The target is a DUF4867 domain-containing protein from Bacillota.

Target sequence: MKTVMDAEFRAYGRVLDVDTQEFVEAINAHKEIPAGEVVYEPSVAEFEKLPLYKEMTESVYGDMPVEFGHCSGWNKTLNALEYHRSSEIDIAATDLVLMLGRQQDIDPENYTYDTAKVECFKVPAGTAVELYATTLHYAPCGVDGQEFRCGVVLPRHTNEELKSQPEAKGEDELLFAVNKWLIAHKDSGLEKEGAWIGLQGKNLTLA

Starting minibinder sequence: MSLAERLRLFNFVIELRNGGPIYVFRVSSPDGSPSTVGVRDPEGKTRYMEFEEAEAYIERILEEDERRR

Here is the predicted structure of the unmutated complex.
Amino acid sequence: MKTVMDAEFRAYGRVLDVDTQEFVEAINAHKEIPAGEVVYEPSVAEFEKLPLYKEMTESVYGDMPVEFGHCSGWNKTLNALEYHRSSEIDIAATDLVLMLGRQQDIDPENYTYDTAKVECFKVPAGTAVELYATTLHYAPCGVDGQEFRCGVVLPRHTNEELKSQPEAKGEDELLFAVNKWLIAHKDSGLEKEGAWIGLQGKNLTLA
Amino acid sequence: MSLAERLRLFNFVIELRNGGPIYVFRVSSPDGSPSTVGVRDPEGKTRYMEFEEAEAYIERILEEDERRR
């Protein structure tokens, strides 16, 4: 399997030269999540007190308001791809796998995505990456069925409930939450939550 | 949209008049049918609980906040 250290990752993002140790310690002390589940907590006060949060705000995001939380749990399946109108910073506290796509590969007429084009990258524990705004992604996967723990930095209020309802046409069909566009697989169960069904092919599953 | 519906569908924040916000965040299950939700109360304490319990818990906090005007 490719890693984020390989040249192929450059189409999707880059490795950041930042010290992640205090974050890894903080997330390991964070409250345990329900077994077998995936949790996305957008903003964690303990993470937002770290020197790394200040660095993310003032340097990496150029003084734009950001939130620092985590996505953690057990996953081995693609289920969906999402993107933001911004980069996302992911910080692996455990080894994990990212399943990634490119906005350029979304069919502009019907907003579908061929899952055969999805690429997988291993992120070693302690590694921070930027995923470019053009990069599609969803929940990380654990390695060998293990729990993953991933720090997530995004613009403040990302993934919150939309307060407006634009006309459902064009890219707005994918608009699922604040700063979140989502294309789901029919086998994900996300259609019941209002997600656009547009992933075509296998619902990719790690062995 | 009702609180019960929002709990099943969204991550969201409830701002209080007196104290820190309530954060609500989704828990996902491999079968796509999660039974729990994460709630962080105004004091920053996180709990994972069933949807009906979460609704009652949040409503109690909102009632307390309203009484403190």

All structures and effects on binding described here were computed, and none has been tested experimentally.

The first edit was Pro30Ala, in a binder loop where the proline grazed target Gly36 and Glu37. Once it was made, the predicted interaction was undermined. The variant had no reliable pose; proline's rigidity may have mattered more than its faint contacts.

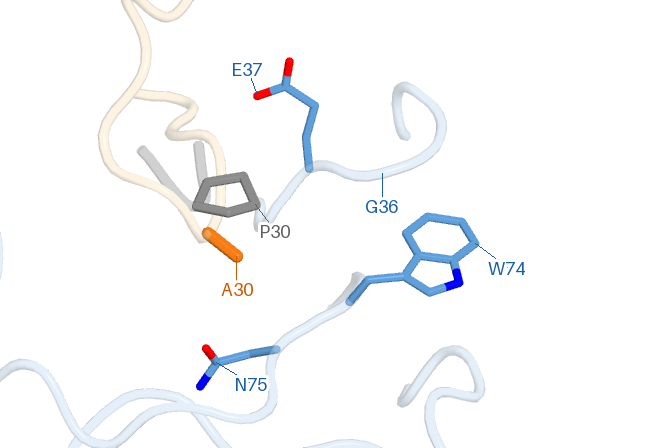
Pro30Ala near Gly36, Glu37, Trp74 and Asn75, with the old side chain gray, the new one orange and target residues blue. Dashes in these pictures mark polar contacts in a single prediction; some don't hold up in repeat predictions, and the text doesn't count them.

Phe10Leu and Ser29Phe were tried together in the binder's loops. Phe10 had rested against target Glu161, and the Ser29 backbone had hydrogen-bonded to target Glu37. This variant was predicted to perform worse than the incumbent, still the starting design. Its placement was uncertain, and neither edit could be blamed individually.

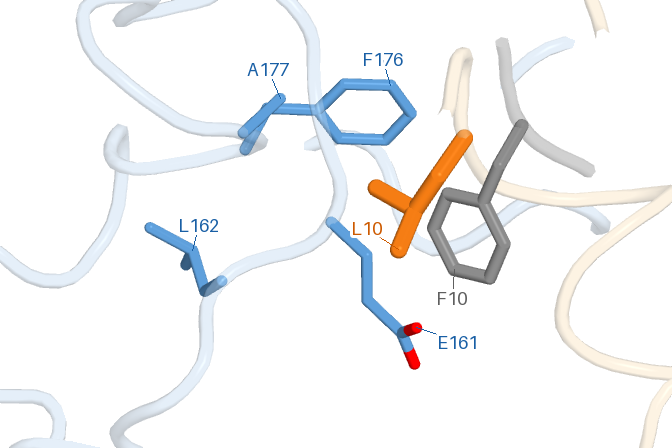
Phe10Leu beside target Glu161, Leu162, Phe176 and Ala177.

Ser29Asp put an acid at the position bonded to target Glu37. When it was introduced, predicted binding weakened. No dependable pose emerged. The loop may have been sensitive to losing its small, neutral serine, perhaps with charge repulsion adding to the cost.

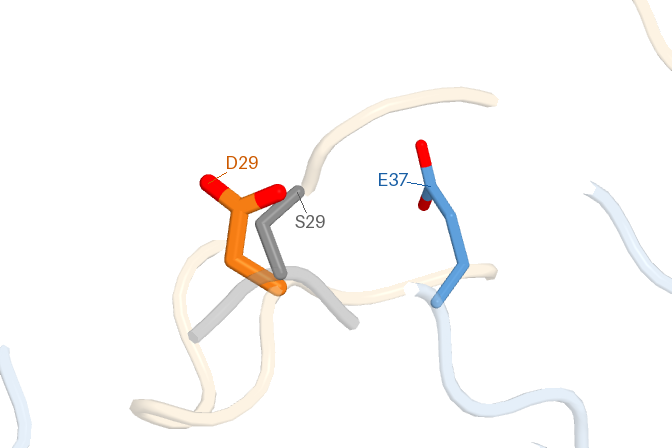
Ser29Asp beside target Glu37.

Phe10Ile replaced the ring lying against target Glu161 with a branched aliphatic group. The modeled interaction suffered. The variant could not be placed with confidence, but the result hinted that hydrophobicity alone was not enough here.

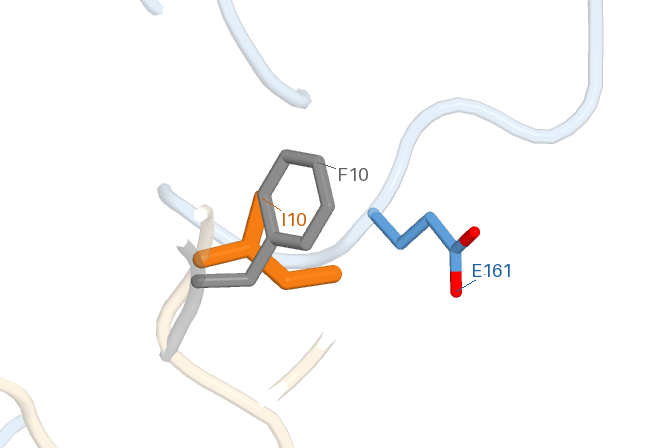
Phe10Ile beside target Glu161.

Phe10Tyr added a hydroxyl to that same ring. Against the target, the variant was predicted to perform on par with the incumbent, which was retained. Keeping a flat aromatic surface may have preserved the packing, although the pose was too uncertain to confirm it.

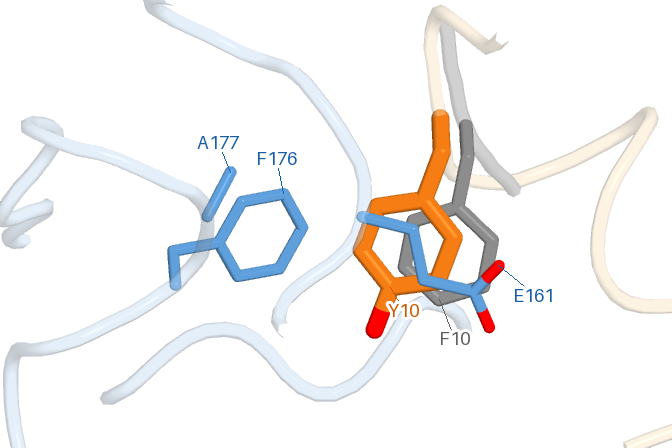
Phe10Tyr near target Glu161, Phe176 and Ala177.

Leu9Ala shortened a side chain in the binder's first helix that had leaned on target Glu193. Predicted binding was weakened. No trustworthy pose was found; alanine may have been too short to reach the target.

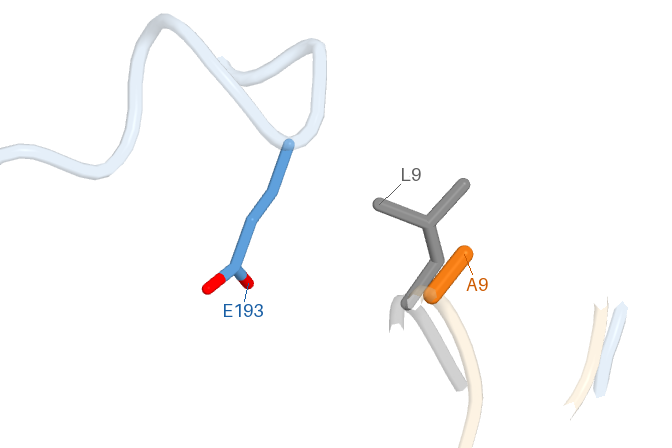
Leu9Ala near target Glu193.

Phe25Trp enlarged a ring on the binder's second strand that had covered target Val39, Tyr40, Glu41 and Pro42. With this edit, the computed interaction deteriorated. The pose was unresolved, so a poorer fit of the indole against this stretch remained a conjecture.

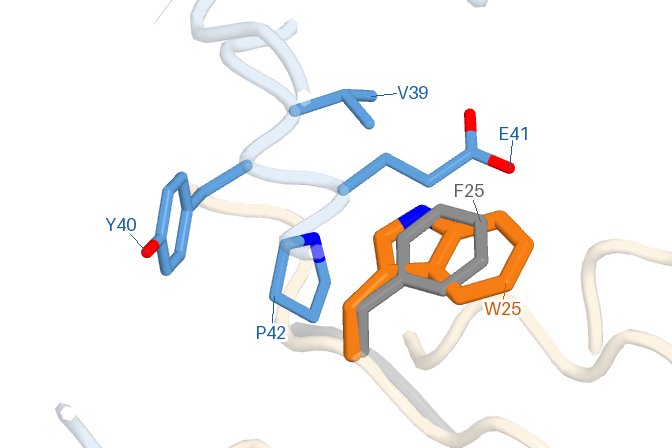
Phe25Trp beside target Val39, Tyr40, Glu41 and Pro42.

Ser29Pro returned to the residue whose backbone bonded to target Glu37. The variant fared worse than the incumbent in the prediction and lacked a well-defined pose. Proline restricts the backbone and has no amide hydrogen to donate, which again suggested a loop intolerant of losing serine.

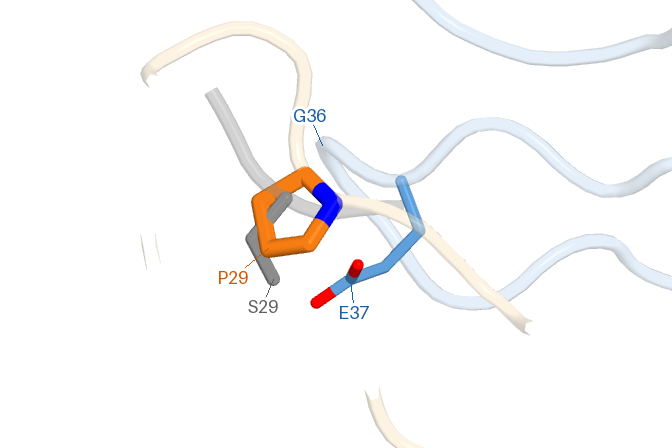
Ser29Pro near target Gly36 and Glu37.

Phe10Lys was paired with Tyr48Val. Phe10 had contacted target Glu161, while Tyr48, on the binder's fourth strand, had lain against target Ile33, Pro34 and Val39. Together the edits weakened predicted binding and left the placement in doubt. Losing either ring could have cost packing.

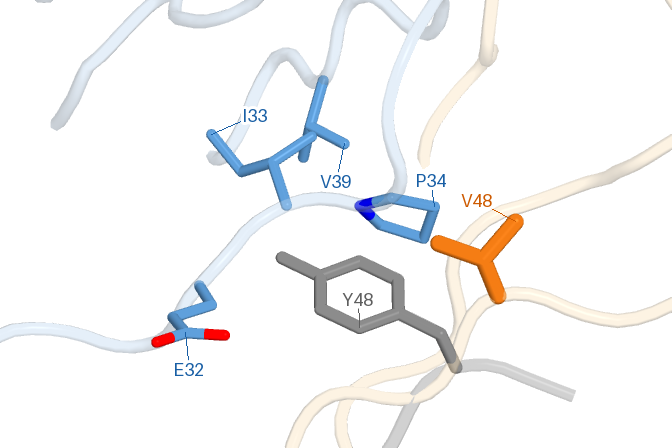
Tyr48Val near target Glu32, Ile33, Pro34 and Val39.

Tyr23Glu changed a second-strand residue that had touched target Ser43. Once it was made, the predicted interaction was preserved, and the incumbent stayed. The glutamate made no lasting target contact, suggesting that the tyrosine had contributed little.

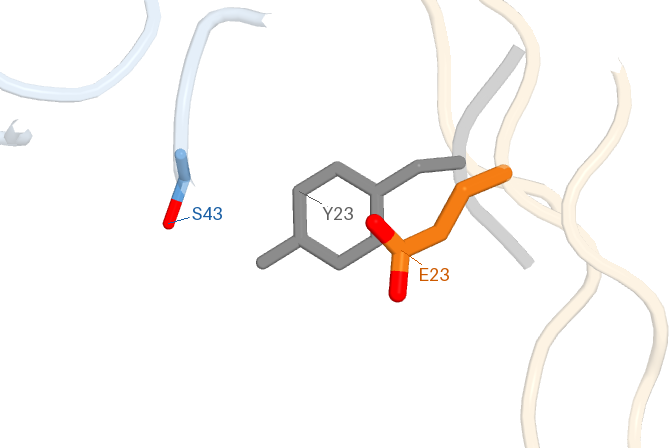
Tyr23Glu near target Ser43.

Phe10Met offered a flexible hydrophobic chain in place of the ring against target Glu161. This variant was predicted to perform worse than the incumbent. Its pose was unreliable, but the pattern fitted an aromatic preference, since only tyrosine had matched phenylalanine.

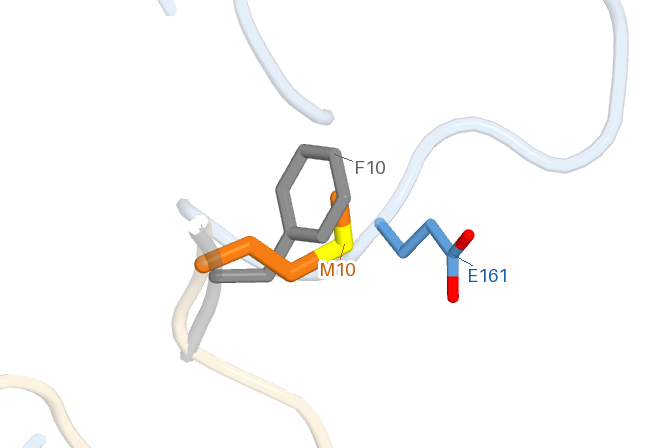
Phe10Met beside target Glu161.

Phe25Tyr added a hydroxyl to the ring spanning target Val39 through Pro42. When it was introduced, modeled binding declined. No convincing pose showed why so small an addition was costly.

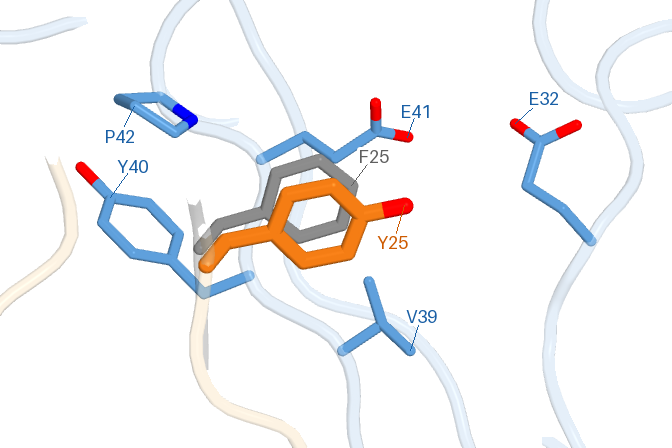
Phe25Tyr near target Glu32, Val39, Tyr40, Glu41 and Pro42.

Phe25His placed a smaller, more polar ring over the same target residues. The predicted interaction was undermined, again without a settled pose. In the starting design, this position seemed sensitive to changes in both ring size and polarity.

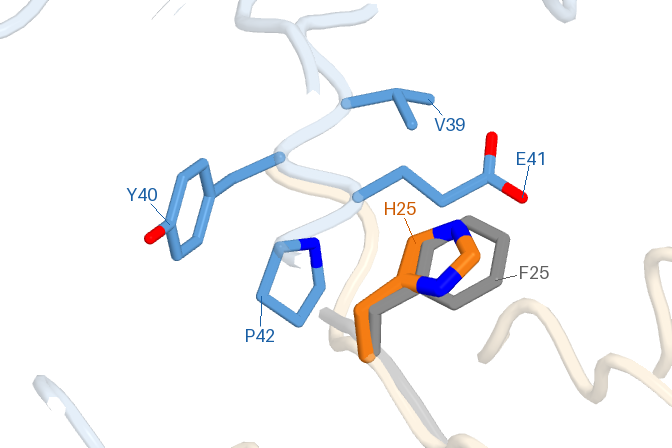
Phe25His beside target Val39, Tyr40, Glu41 and Pro42.

Thr46Leu altered a fourth-strand residue that had touched target Lys31 and hydrogen-bonded to it through its own backbone. The variant was predicted to perform far better than the incumbent and replaced it. Leu46 itself had no persistent target contact, but the binder shifted. Target Glu193 exchanged its salt bridge with binder Arg26 for one with binder Arg8, and binder Phe10 gained packing against target Ala177. Binder Arg26 now lay near the like-charged target Lys180, and binder Arg40 lost its hydrogen bond to the target's Ser43 backbone. The benefit was probably indirect, arising from the new seating, though the contacts did not explain why leucine caused it.

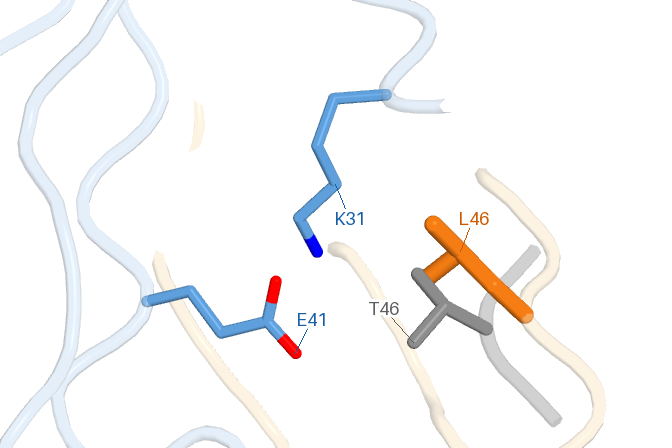
Thr46Leu near target Lys31 and Glu41.

Leu9Arg was tried in this new incumbent, where the helix residue Leu9 touched target Phe176 and Glu193. Predicted binding improved, and the edit was carried forward. Arg9 packed against Phe176 and hydrogen-bonded to its backbone. Elsewhere, binder Arg8 gained packing with target Glu193, and binder Asn11 with target Asn159. Arginine probably suited the site because its long stem kept the packing that alanine could not offer, while its tip supplied a hydrogen-bond donor.

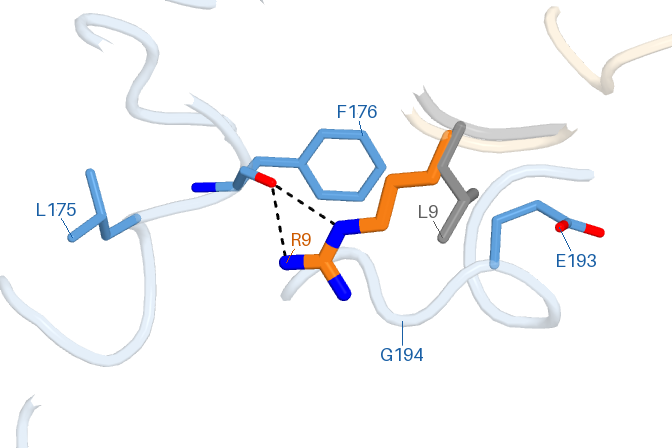
Leu9Arg near target Leu175, Phe176, Glu193 and Gly194.

Asn11Thr and Thr36Ser came next, as a pair. The binder's loop residue Asn11 had contacted target Pro42 and Asn159, sharing a backbone hydrogen bond with the latter; Thr36, on the third strand, had no regular target contact. Once both were made, the predicted interaction was strengthened, and the variant became the incumbent. Thr11 kept the backbone pairing, added a hydrogen bond to the Asn159 backbone and packed against target Tyr40 and Pro42. Ser36 remained uninvolved, while binder Arg8 came near the like-charged target Lys192. Threonine's hydroxyl and methyl offered a plausible explanation, but neither edit was tested alone.

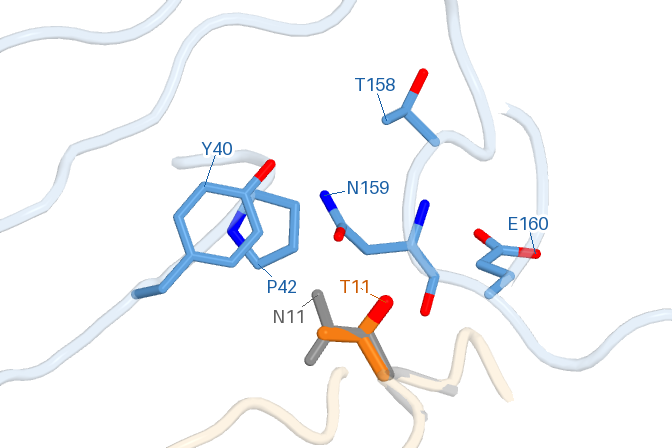
Asn11Thr near target Tyr40, Pro42, Thr158, Asn159 and Glu160.

Phe25His was revisited, with the phenylalanine now lying on target Val39, Tyr40 and Glu41. This time the variant was predicted to perform on par with the incumbent, and it was not adopted. His25 kept the Tyr40 and Glu41 contacts, but both it and binder Tyr48 lost touch with Val39. The reworked interface may have depended less on this ring than the original had.

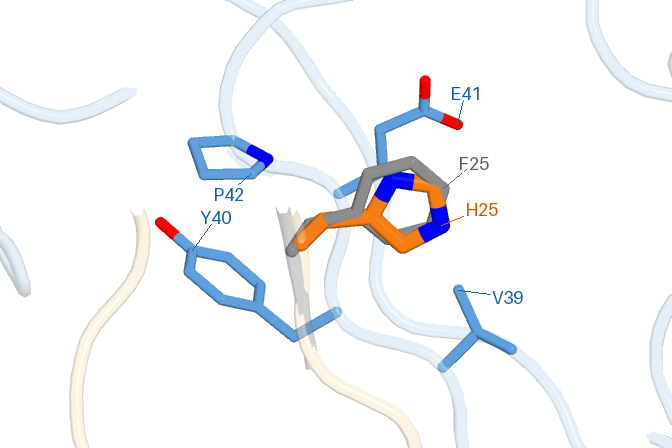
Phe25His in the updated binder, beside target Val39, Tyr40, Glu41 and Pro42.

Arg6Tyr was combined with Arg26Phe. Arg6, in the binder's first helix, had packed and formed a salt bridge with target Glu161. Arg26, on the second strand, had paired its backbone with target Tyr40 while sitting near target Lys180. When both edits were introduced, predicted binding weakened. Tyr6 kept the packing but lost the salt bridge; Phe26 kept the backbone bond and added packing on Tyr40. The like-charge encounters at Lys180 and between binder Arg8 and target Lys192 disappeared. The lost salt bridge may have outweighed these apparent gains, though the two edits could not be separated.

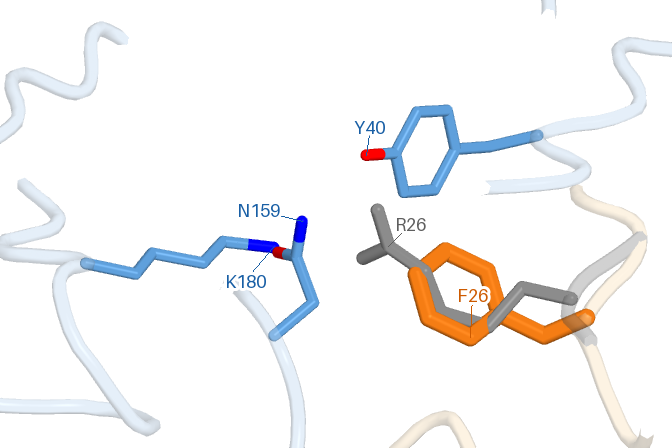
Arg26Phe near target Tyr40, Asn159 and Lys180.

The best design carried Leu9Arg, Asn11Thr, Thr36Ser and Thr46Leu. It was predicted to bind far better than the starting design, with a confidently modeled interface.

Final minibinder sequence: MSLAERLRRFTFVIELRNGGPIYVFRVSSPDGSPSSVGVRDPEGKLRYMEFEEAEAYIERILEEDERRR

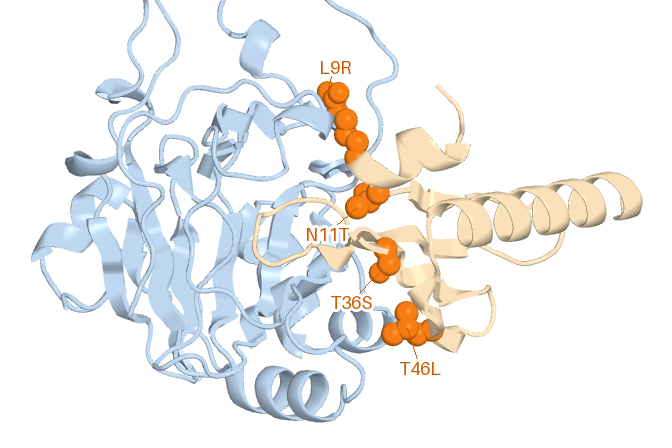
The final complex, with the target pale blue, the binder pale orange and side chains that differ from the start shown as orange spheres.

For this target, the predictions favored a binder whose second strand paired with the target backbone, Arg26 with target Tyr40 and Ser28 with target Val38, while binder Phe25, Val27 and Tyr48 gathered around target Val39. A second patch used arginines at binder positions 6 and 8 opposite target Glu161 and Glu193, a long hydrogen-bond donor at 9 against target Phe176, and an aromatic ring at 10 against target Glu161. Threonine at 11, bonded to target Asn159, was favored together with serine at 36. Leucine at 46 brought the large predicted gain, apparently by changing how the binder sat, whereas position 23 seemed to matter little.

The predictions argued against shortening binder residue 9, using nonaromatic residues at 10, replacing Ser29 or Pro30, and putting tryptophan or tyrosine at 25. These cautions came from the starting design and rested on uncertain poses, and histidine at 25 showed that tolerance could change as the interface did. In the improved design, exchanging Arg6 and Arg26 together for aromatics was also disfavored, even though it relieved like-charge contacts.